# Designing an antibody Fv against a DUF7225 protein

The target was a DUF7225 domain-containing protein from Eubacteriales, possibly just one domain of it.

Target sequence: MLRKTILEQVEETFADCKIGTLLSRREIIEAVHLRHNTNRSSIIPSGYCYNITNQGKQQSQGMDQFYIFEYISRNTYKYLGKHFPYSGAVYHKPKGSQNEYLVGFWKNGVFEPKSE

Starting Fv, with heavy (HC) and light (LC) chains each numbered sequentially: VH: QVQLVQSGAEVKKPGASVKVSCKASGYTSNDRYASWVRQAPGQGIEWMGWILTIYGFTNYAQKVQGRVTMTTDRSTSTAYMDLRSLRSDDTAVYYCAREYKVKDKKTGDYYYMQVWGQGTTVTVSS VL: DVVMTQSPLSLPVTLGQPASISCRSSQSLLDSNGNNMLNWFQQRPGQSPRRLIYKASNRDSGVPDRFSGSGSGTDFTLKISRVEAEDVGFYYCMQDYIAPYTFGGGTKVEIK

In silico complex, binder last:
Amino acid sequence: MLRKTILEQVEETFADCKIGTLLSRREIIEAVHLRHNTNRSSIIPSGYCYNITNQGKQQSQGMDQFYIFEYISRNTYKYLGKHFPYSGAVYHKPKGSQNEYLVGFWKNGVFEPKSE
Amino acid sequence: QVQLVQSGAEVKKPGASVKVSCKASGYTSNDRYASWVRQAPGQGIEWMGWILTIYGFTNYAQKVQGRVTMTTDRSTSTAYMDLRSLRSDDTAVYYCAREYKVKDKKTGDYYYMQVWGQGTTVTVSS
Amino acid sequence: DVVMTQSPLSLPVTLGQPASISCRSSQSLLDSNGNNMLNWFQQRPGQSPRRLIYKASNRDSGVPDRFSGSGSGTDFTLKISRVEAEDVGFYYCMQDYIAPYTFGGGTKVEIK
Repeated sequence: MLRKTILEQVEETFADCKIGTLLSRREIIEAVHLRHNTNRSSIIPSGYCYNITNQGKQQSQGMDQFYIFEYISRNTYKYLGKHFPYSGAVYHKPKGSQNEYLVGFWKNGVFEPKSE
Repeated sequence: QVQLVQSGAEVKKPGASVKVSCKASGYTSNDRYASWVRQAPGQGIEWMGWILTIYGFTNYAQKVQGRVTMTTDRSTSTAYMDLRSLRSDDTAVYYCAREYKVKDKKTGDYYYMQVWGQGTTVTVSS
Repeated sequence: DVVMTQSPLSLPVTLGQPASISCRSSQSLLDSNGNNMLNWFQQRPGQSPRRLIYKASNRDSGVPDRFSGSGSGTDFTLKISRVEAEDVGFYYCMQDYIAPYTFGGGTKVEIK
């Protein structure tokens, strides 16, 4: 039996959470750890956000790749759940940089990469 | 059956604080959310926020953000709403509502049953 | 924030006749599971609000079957098939699709 991915653990942990709930980074990590006993350092909330990317790649969504949160600020995330019809810009902020770069937009749950 | 009893009416001056309690009686093992709304005299209903009891997560309406704290005491099945720096436009009846995950015996489906407290009148006057 | 608009604001009805209340949201309330996250509340004079309908069309426990909800997306309706004296009061729609949860302005139902 395959072990649940961290993304699946996050989904399960917040399954009954109301959409719009504001969470700190620590609250997300602790809730997942409490339910699944997963190493805290493995839980990276920014990797599960509609509007920010860790690697500058365009967003994509499917059965094994989905998003759960909206990134608000360093310590504030909004729970939206998977397959939310998100609209908004998507940014990449390189590690150690104060700049962020537009990658594209969600329009009602459909991602449109930035035009070159 | 679950019943919610709120604390009694309060008269406060501007700048003071009020803490309203909401105690559940009956079987409450599936208690998940405690929500707070208010209704100013002659006005409609305004949502203030909620607390998810198992994790202590909160969400507050922007109008009261920074002035409100919602907590629970699971040992007494009591939820609290503490509103600080009171203003005259905080005069309202404050209601708590709590939700329980319940299985419908006929369909086998789950739904959230909702129960409301009787309301607590808070009057803020100079 | 999601704006909820109710009509009419005042609804005088004759006992035994039907009543219909409209609610519109500023954005779709349809979630990824196909549920419309719209609720209807009744507030009788001097009483706490009581939920009648959840997920647009499901009656809450103990709610008479003369109450029904319909609609999808942004347009929703609460119907009372035959108004009884006990139905007097205010009715509110409320979205619980996304916080902050927001209520409609209310509809006063009264017997003419």

All structures were computer models, and every effect on binding was predicted from them rather than measured.

## Around target Asp16, Lys18 and His83

The first candidate, HC Tyr33Asn, scored above the starting Fv and became the working design. In CDR-H1, the tyrosine had lain against target Lys18 and hydrogen-bonded to its backbone, whereas asparagine made no lasting contact. HC Glu99 also lost its salt bridge to that lysine, and HC Trp50 left target Thr21. However, HC Leu52 now met target Asp16, and HC Tyr55 reached target Thr13 and Leu34. The smaller residue may have let CDR-H2 settle closer.

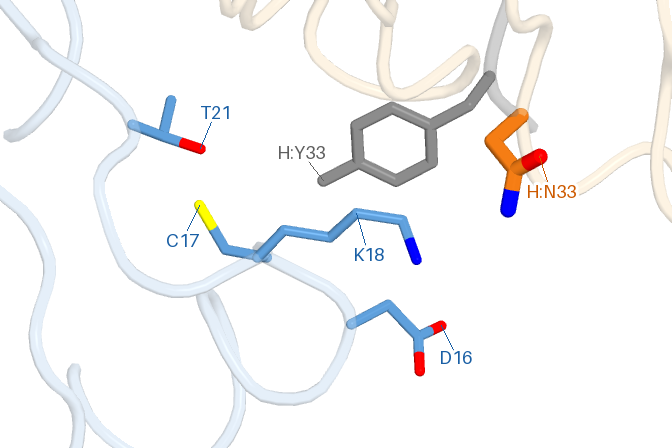
HC Tyr33Asn near target Asp16, Cys17, Lys18 and Thr21, with the old side chain gray, the new one orange and target residues blue. Throughout, dashed lines are the polar contacts of just the one model drawn; the description keeps to bonds found in a majority of the models.

With HC Leu52Tyr/LC Ser32His, predicted binding was far weaker, and the pair was dropped. The leucine had rested on target Asp16, while the CDR-L1 serine had touched target His83 and hydrogen-bonded to the backbone of target Lys82. Both replacements added bulk, but the complex could not be modelled reliably, and neither could be singled out from this candidate.

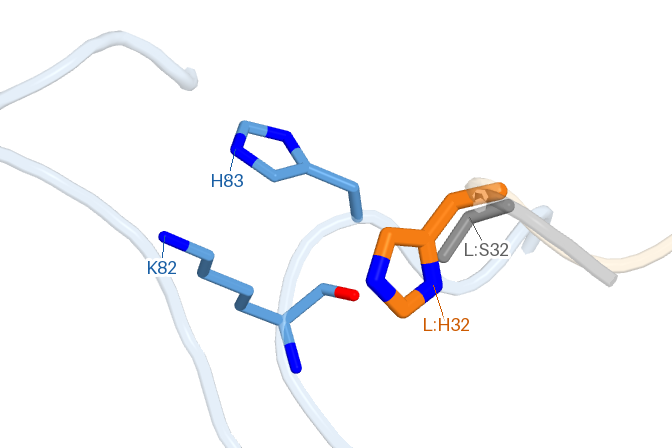
LC Ser32His beside target Lys82 and His83.

HC Trp50Asp/LC Ser32His gave a large predicted gain and was carried forward. The CDR-H2 tryptophan had leaned on target Cys17 and Lys18; aspartate instead formed a salt bridge with the lysine, plausibly replacing the charge partner lost earlier. The histidine kept contact with target His83 without the serine's hydrogen bond. The gain came despite losing the salt bridge from HC Arg32 to target Asp16 and a hydrogen bond from HC Asn59 to the backbone of target Gly20. Charge pairing is an attractive explanation, but neither mutation was tested alone.

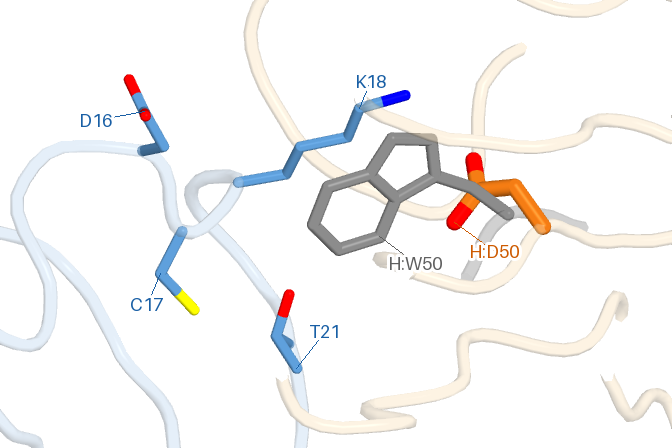
HC Trp50Asp with target Asp16, Cys17, Lys18 and Thr21.

HC Leu52Tyr by itself scored far below the working design. Leucine had only grazed target Asp16 and Cys17, and tyrosine merely brushed Asp16. HC Asn59 gained a hydrogen bond to the backbone of target Leu22, but HC Tyr55 lost its own to the backbone of target Thr13. The ring probably displaced the loop, which could also explain the earlier double mutant's decline. Leucine stayed.

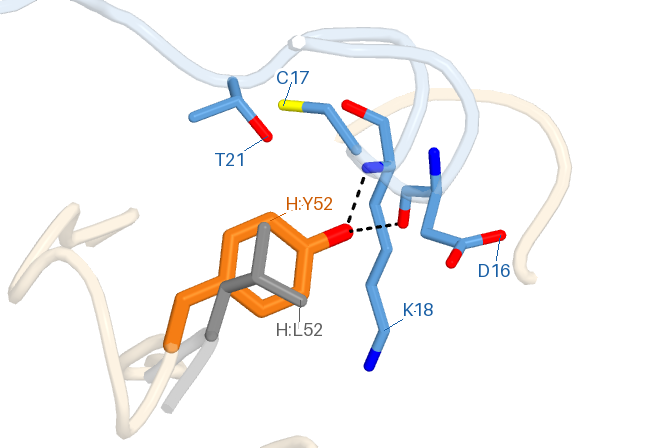
HC Leu52Tyr near target Asp16, Cys17, Lys18 and Thr21.

## CDR-H3 and CDR-H2

Predicted affinity was essentially unchanged by HC Asp109Ser, which was not kept. Neither residue at this CDR-H3 position made a persistent contact with the target, so the charge apparently mattered little.

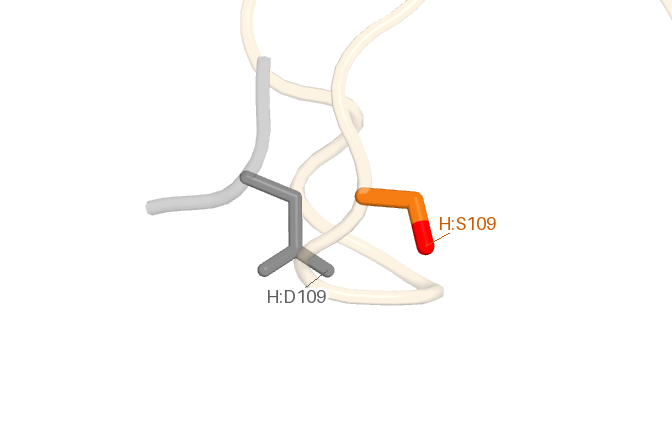
HC Asp109Ser, with the old binder laid onto the new pose and no target residue close enough to draw.

The modelled interface deteriorated sharply with HC Asp50Tyr, and aspartate was retained. The mutation removed the carboxylate paired with target Lys18, and no dependable binding arrangement emerged. Together with the earlier tryptophan, this suggested that a small acid suited the site better than a large aromatic.

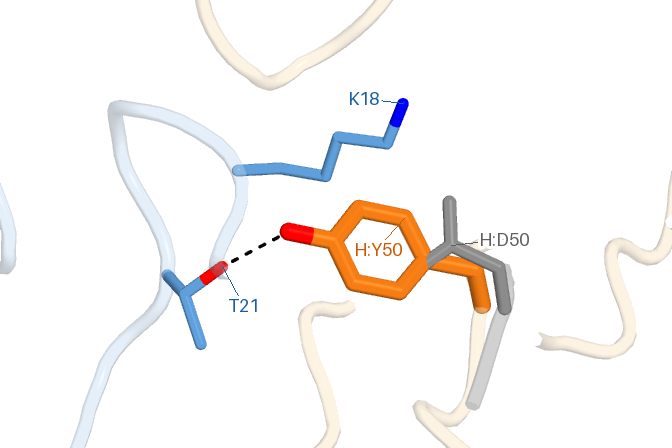
HC Asp50Tyr beside target Lys18 and Thr21.

HC Thr58Gly brought a large predicted loss and was discarded. Threonine had only skimmed target Thr21 and Leu22, and glycine still skimmed Leu22. More tellingly, the adjacent HC Phe57 came away from target Cys17 and Ala31. Glycine allows much more backbone freedom than a β-branched residue, so threonine may have been steadying the phenylalanine.

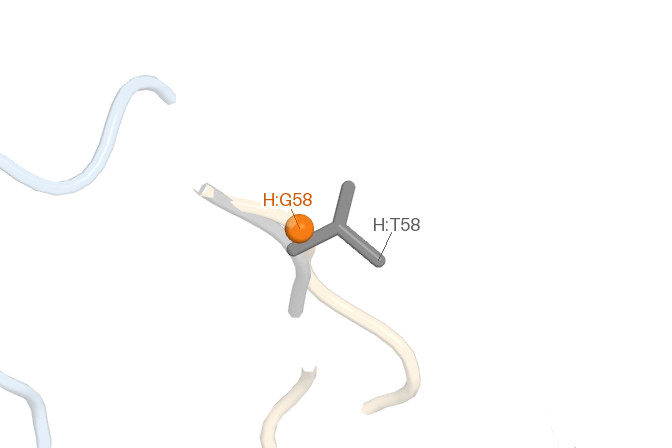
HC Thr58Gly, with no target residue near enough to be shown.

For HC Leu52Ser/HC Tyr112Leu, predicted affinity decreased steeply, leaving the working design as it was. Serine gave up the leucine's light contacts with target Asp16 and Cys17, and in CDR-H3 the tyrosine's hydrogen bond to Asp16 disappeared with its hydroxyl. HC Arg32 regained its salt bridge to that aspartate, but HC Tyr55 again lost its hydrogen bond to target Thr13. Either mutation, or both, could have been responsible.

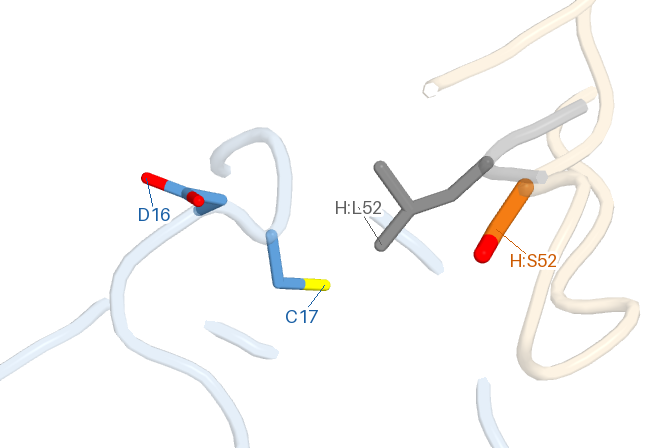
HC Leu52Ser next to target Asp16 and Cys17.

## The Lys18 site and the surrounding loops

The modelled interface improved with HC Asn33Phe, which entered the working design. Asparagine had scarcely reached target Lys18, whereas phenylalanine lay against it, and the salt bridge between HC Arg32 and target Asp16 returned. Lysine's long hydrocarbon stem makes a good surface for a ring. Removing a ring here had helped earlier, but that ring carried a hydroxyl and HC position 50 was then tryptophan; either difference might account for the contrast.

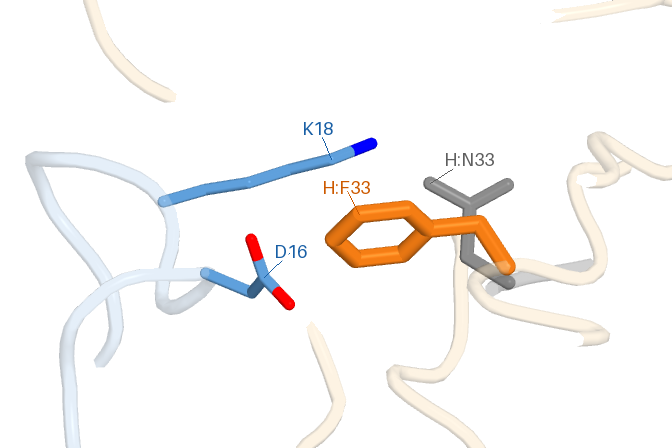
HC Asn33Phe with target Asp16 and Lys18.

HC Tyr55Met/HC Thr58Ile scored far below this design and was set aside. The tyrosine had contacted target Thr13 and the helical residues Ala31 and Leu34 while hydrogen-bonding to the Thr13 backbone; the threonine had lightly touched target Thr21. Both hydroxyls were removed, but without a trustworthy model of the complex their contributions could not be separated.

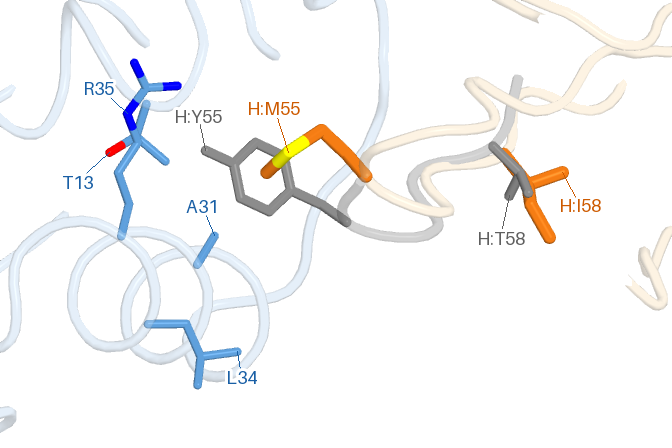
HC Tyr55Met/HC Thr58Ile, shown with target Thr13, Ala31, Leu34 and Arg35.

Predicted binding was stronger with LC Tyr101Leu, and the mutation was adopted. Both side chains at this CDR-L3 position rested against target Lys18, so the contacts did not explain the gain. A smaller aliphatic group may simply have fitted better around the lysine.

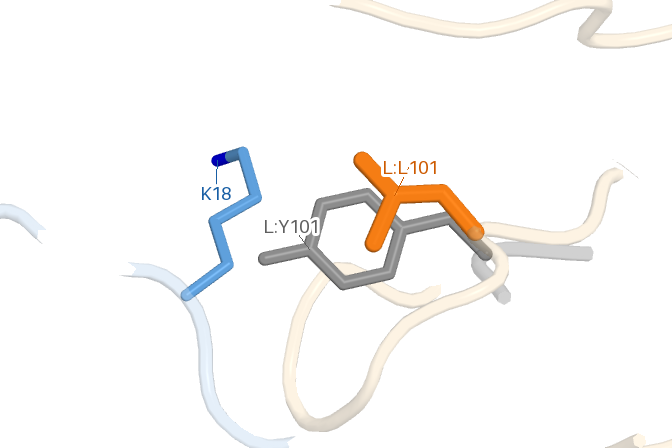
LC Tyr101Leu against target Lys18.

Made alone, HC Tyr55Met caused a large predicted loss, so tyrosine remained. Methionine could not reproduce the hydrogen bond to target Thr13, no longer reached target Leu34, and only grazed Thr13 and Ala31. HC Phe57 also lost target Cys17 and Ala31. The rigid, hydroxyl-tipped ring seemed to anchor this end of CDR-H2, and its removal could have sufficed to undermine the preceding double mutant.

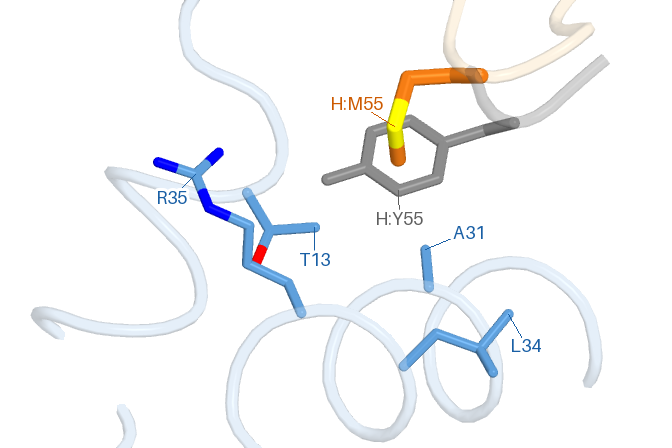
HC Tyr55Met facing target Thr13, Ala31, Leu34 and Arg35.

Predicted affinity fell markedly with HC Asn59Glu, which was rejected. Asparagine had sat against target Thr21, in a strand, and hydrogen-bonded to it. Glutamate is longer, charged and unable to donate a side-chain hydrogen bond. Any of these might have mattered, but the model was too uncertain to say.

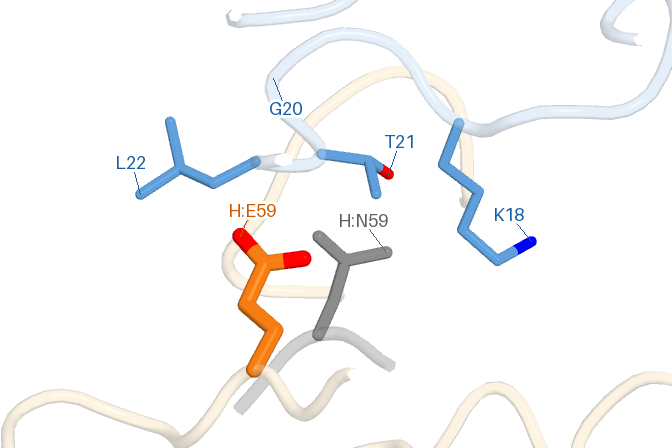
HC Asn59Glu near target Lys18, Gly20, Thr21 and Leu22.

LC His32Gln scored about level with the working design, and histidine was kept. Glutamine contacted target His83 as histidine had, suggesting that a ring was unnecessary there.

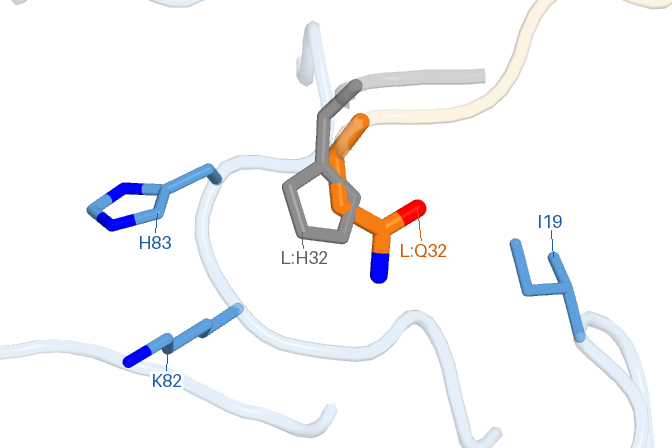
LC His32Gln beside target Ile19, Lys82 and His83.

## What the target wants

The best design combined HC Tyr33Phe/HC Trp50Asp with LC Ser32His/LC Tyr101Leu. It scored far above the start, with a confidently modelled interface.

Final sequences: VH: QVQLVQSGAEVKKPGASVKVSCKASGYTSNDRFASWVRQAPGQGIEWMGDILTIYGFTNYAQKVQGRVTMTTDRSTSTAYMDLRSLRSDDTAVYYCAREYKVKDKKTGDYYYMQVWGQGTTVTVSS VL: DVVMTQSPLSLPVTLGQPASISCRSSQSLLDHNGNNMLNWFQQRPGQSPRRLIYKASNRDSGVPDRFSGSGSGTDFTLKISRVEAEDVGFYYCMQDYIAPLTFGGGTKVEIK

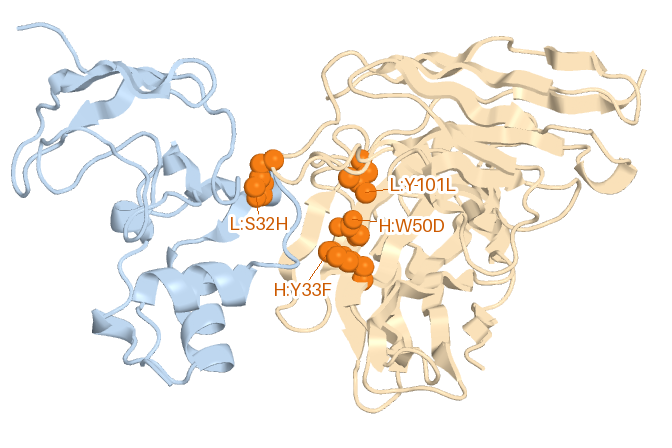
The final complex, target pale blue and binder pale orange, with side chains that differ from the start as orange spheres.

The predictions favor surrounding target Lys18 with phenylalanine at HC 33, leucine at LC 101 and a small acid at HC 50, although that aspartate showed only close contact, without a salt bridge, in the final model. Nearby, HC Arg32 supplied the countercharge to target Asp16.

In CDR-H2, they favor a hydrogen-bonding aromatic, Tyr55, against target Thr13, Ala31 and Leu34, and a short neutral amide, Asn59, against target Thr21. HC Phe57, never mutated, covered target Phe14, Cys17, Leu23 and Ala31, apparently supported by HC Leu52 and Thr58. LC Tyr97, Ile98 and Ala99, also untested, held target Ile19 and Gly20, partly through a backbone hydrogen bond. LC 32 accepted histidine or glutamine, and HC 109 aspartate or serine.

The predictions argue against large aromatics at HC 50 or 52, methionine at HC 55, glycine at HC 58 and glutamate at HC 59. Even CDR-H2 residues with little target contact deserve care, since changing them can dislodge neighbors that carry the interface.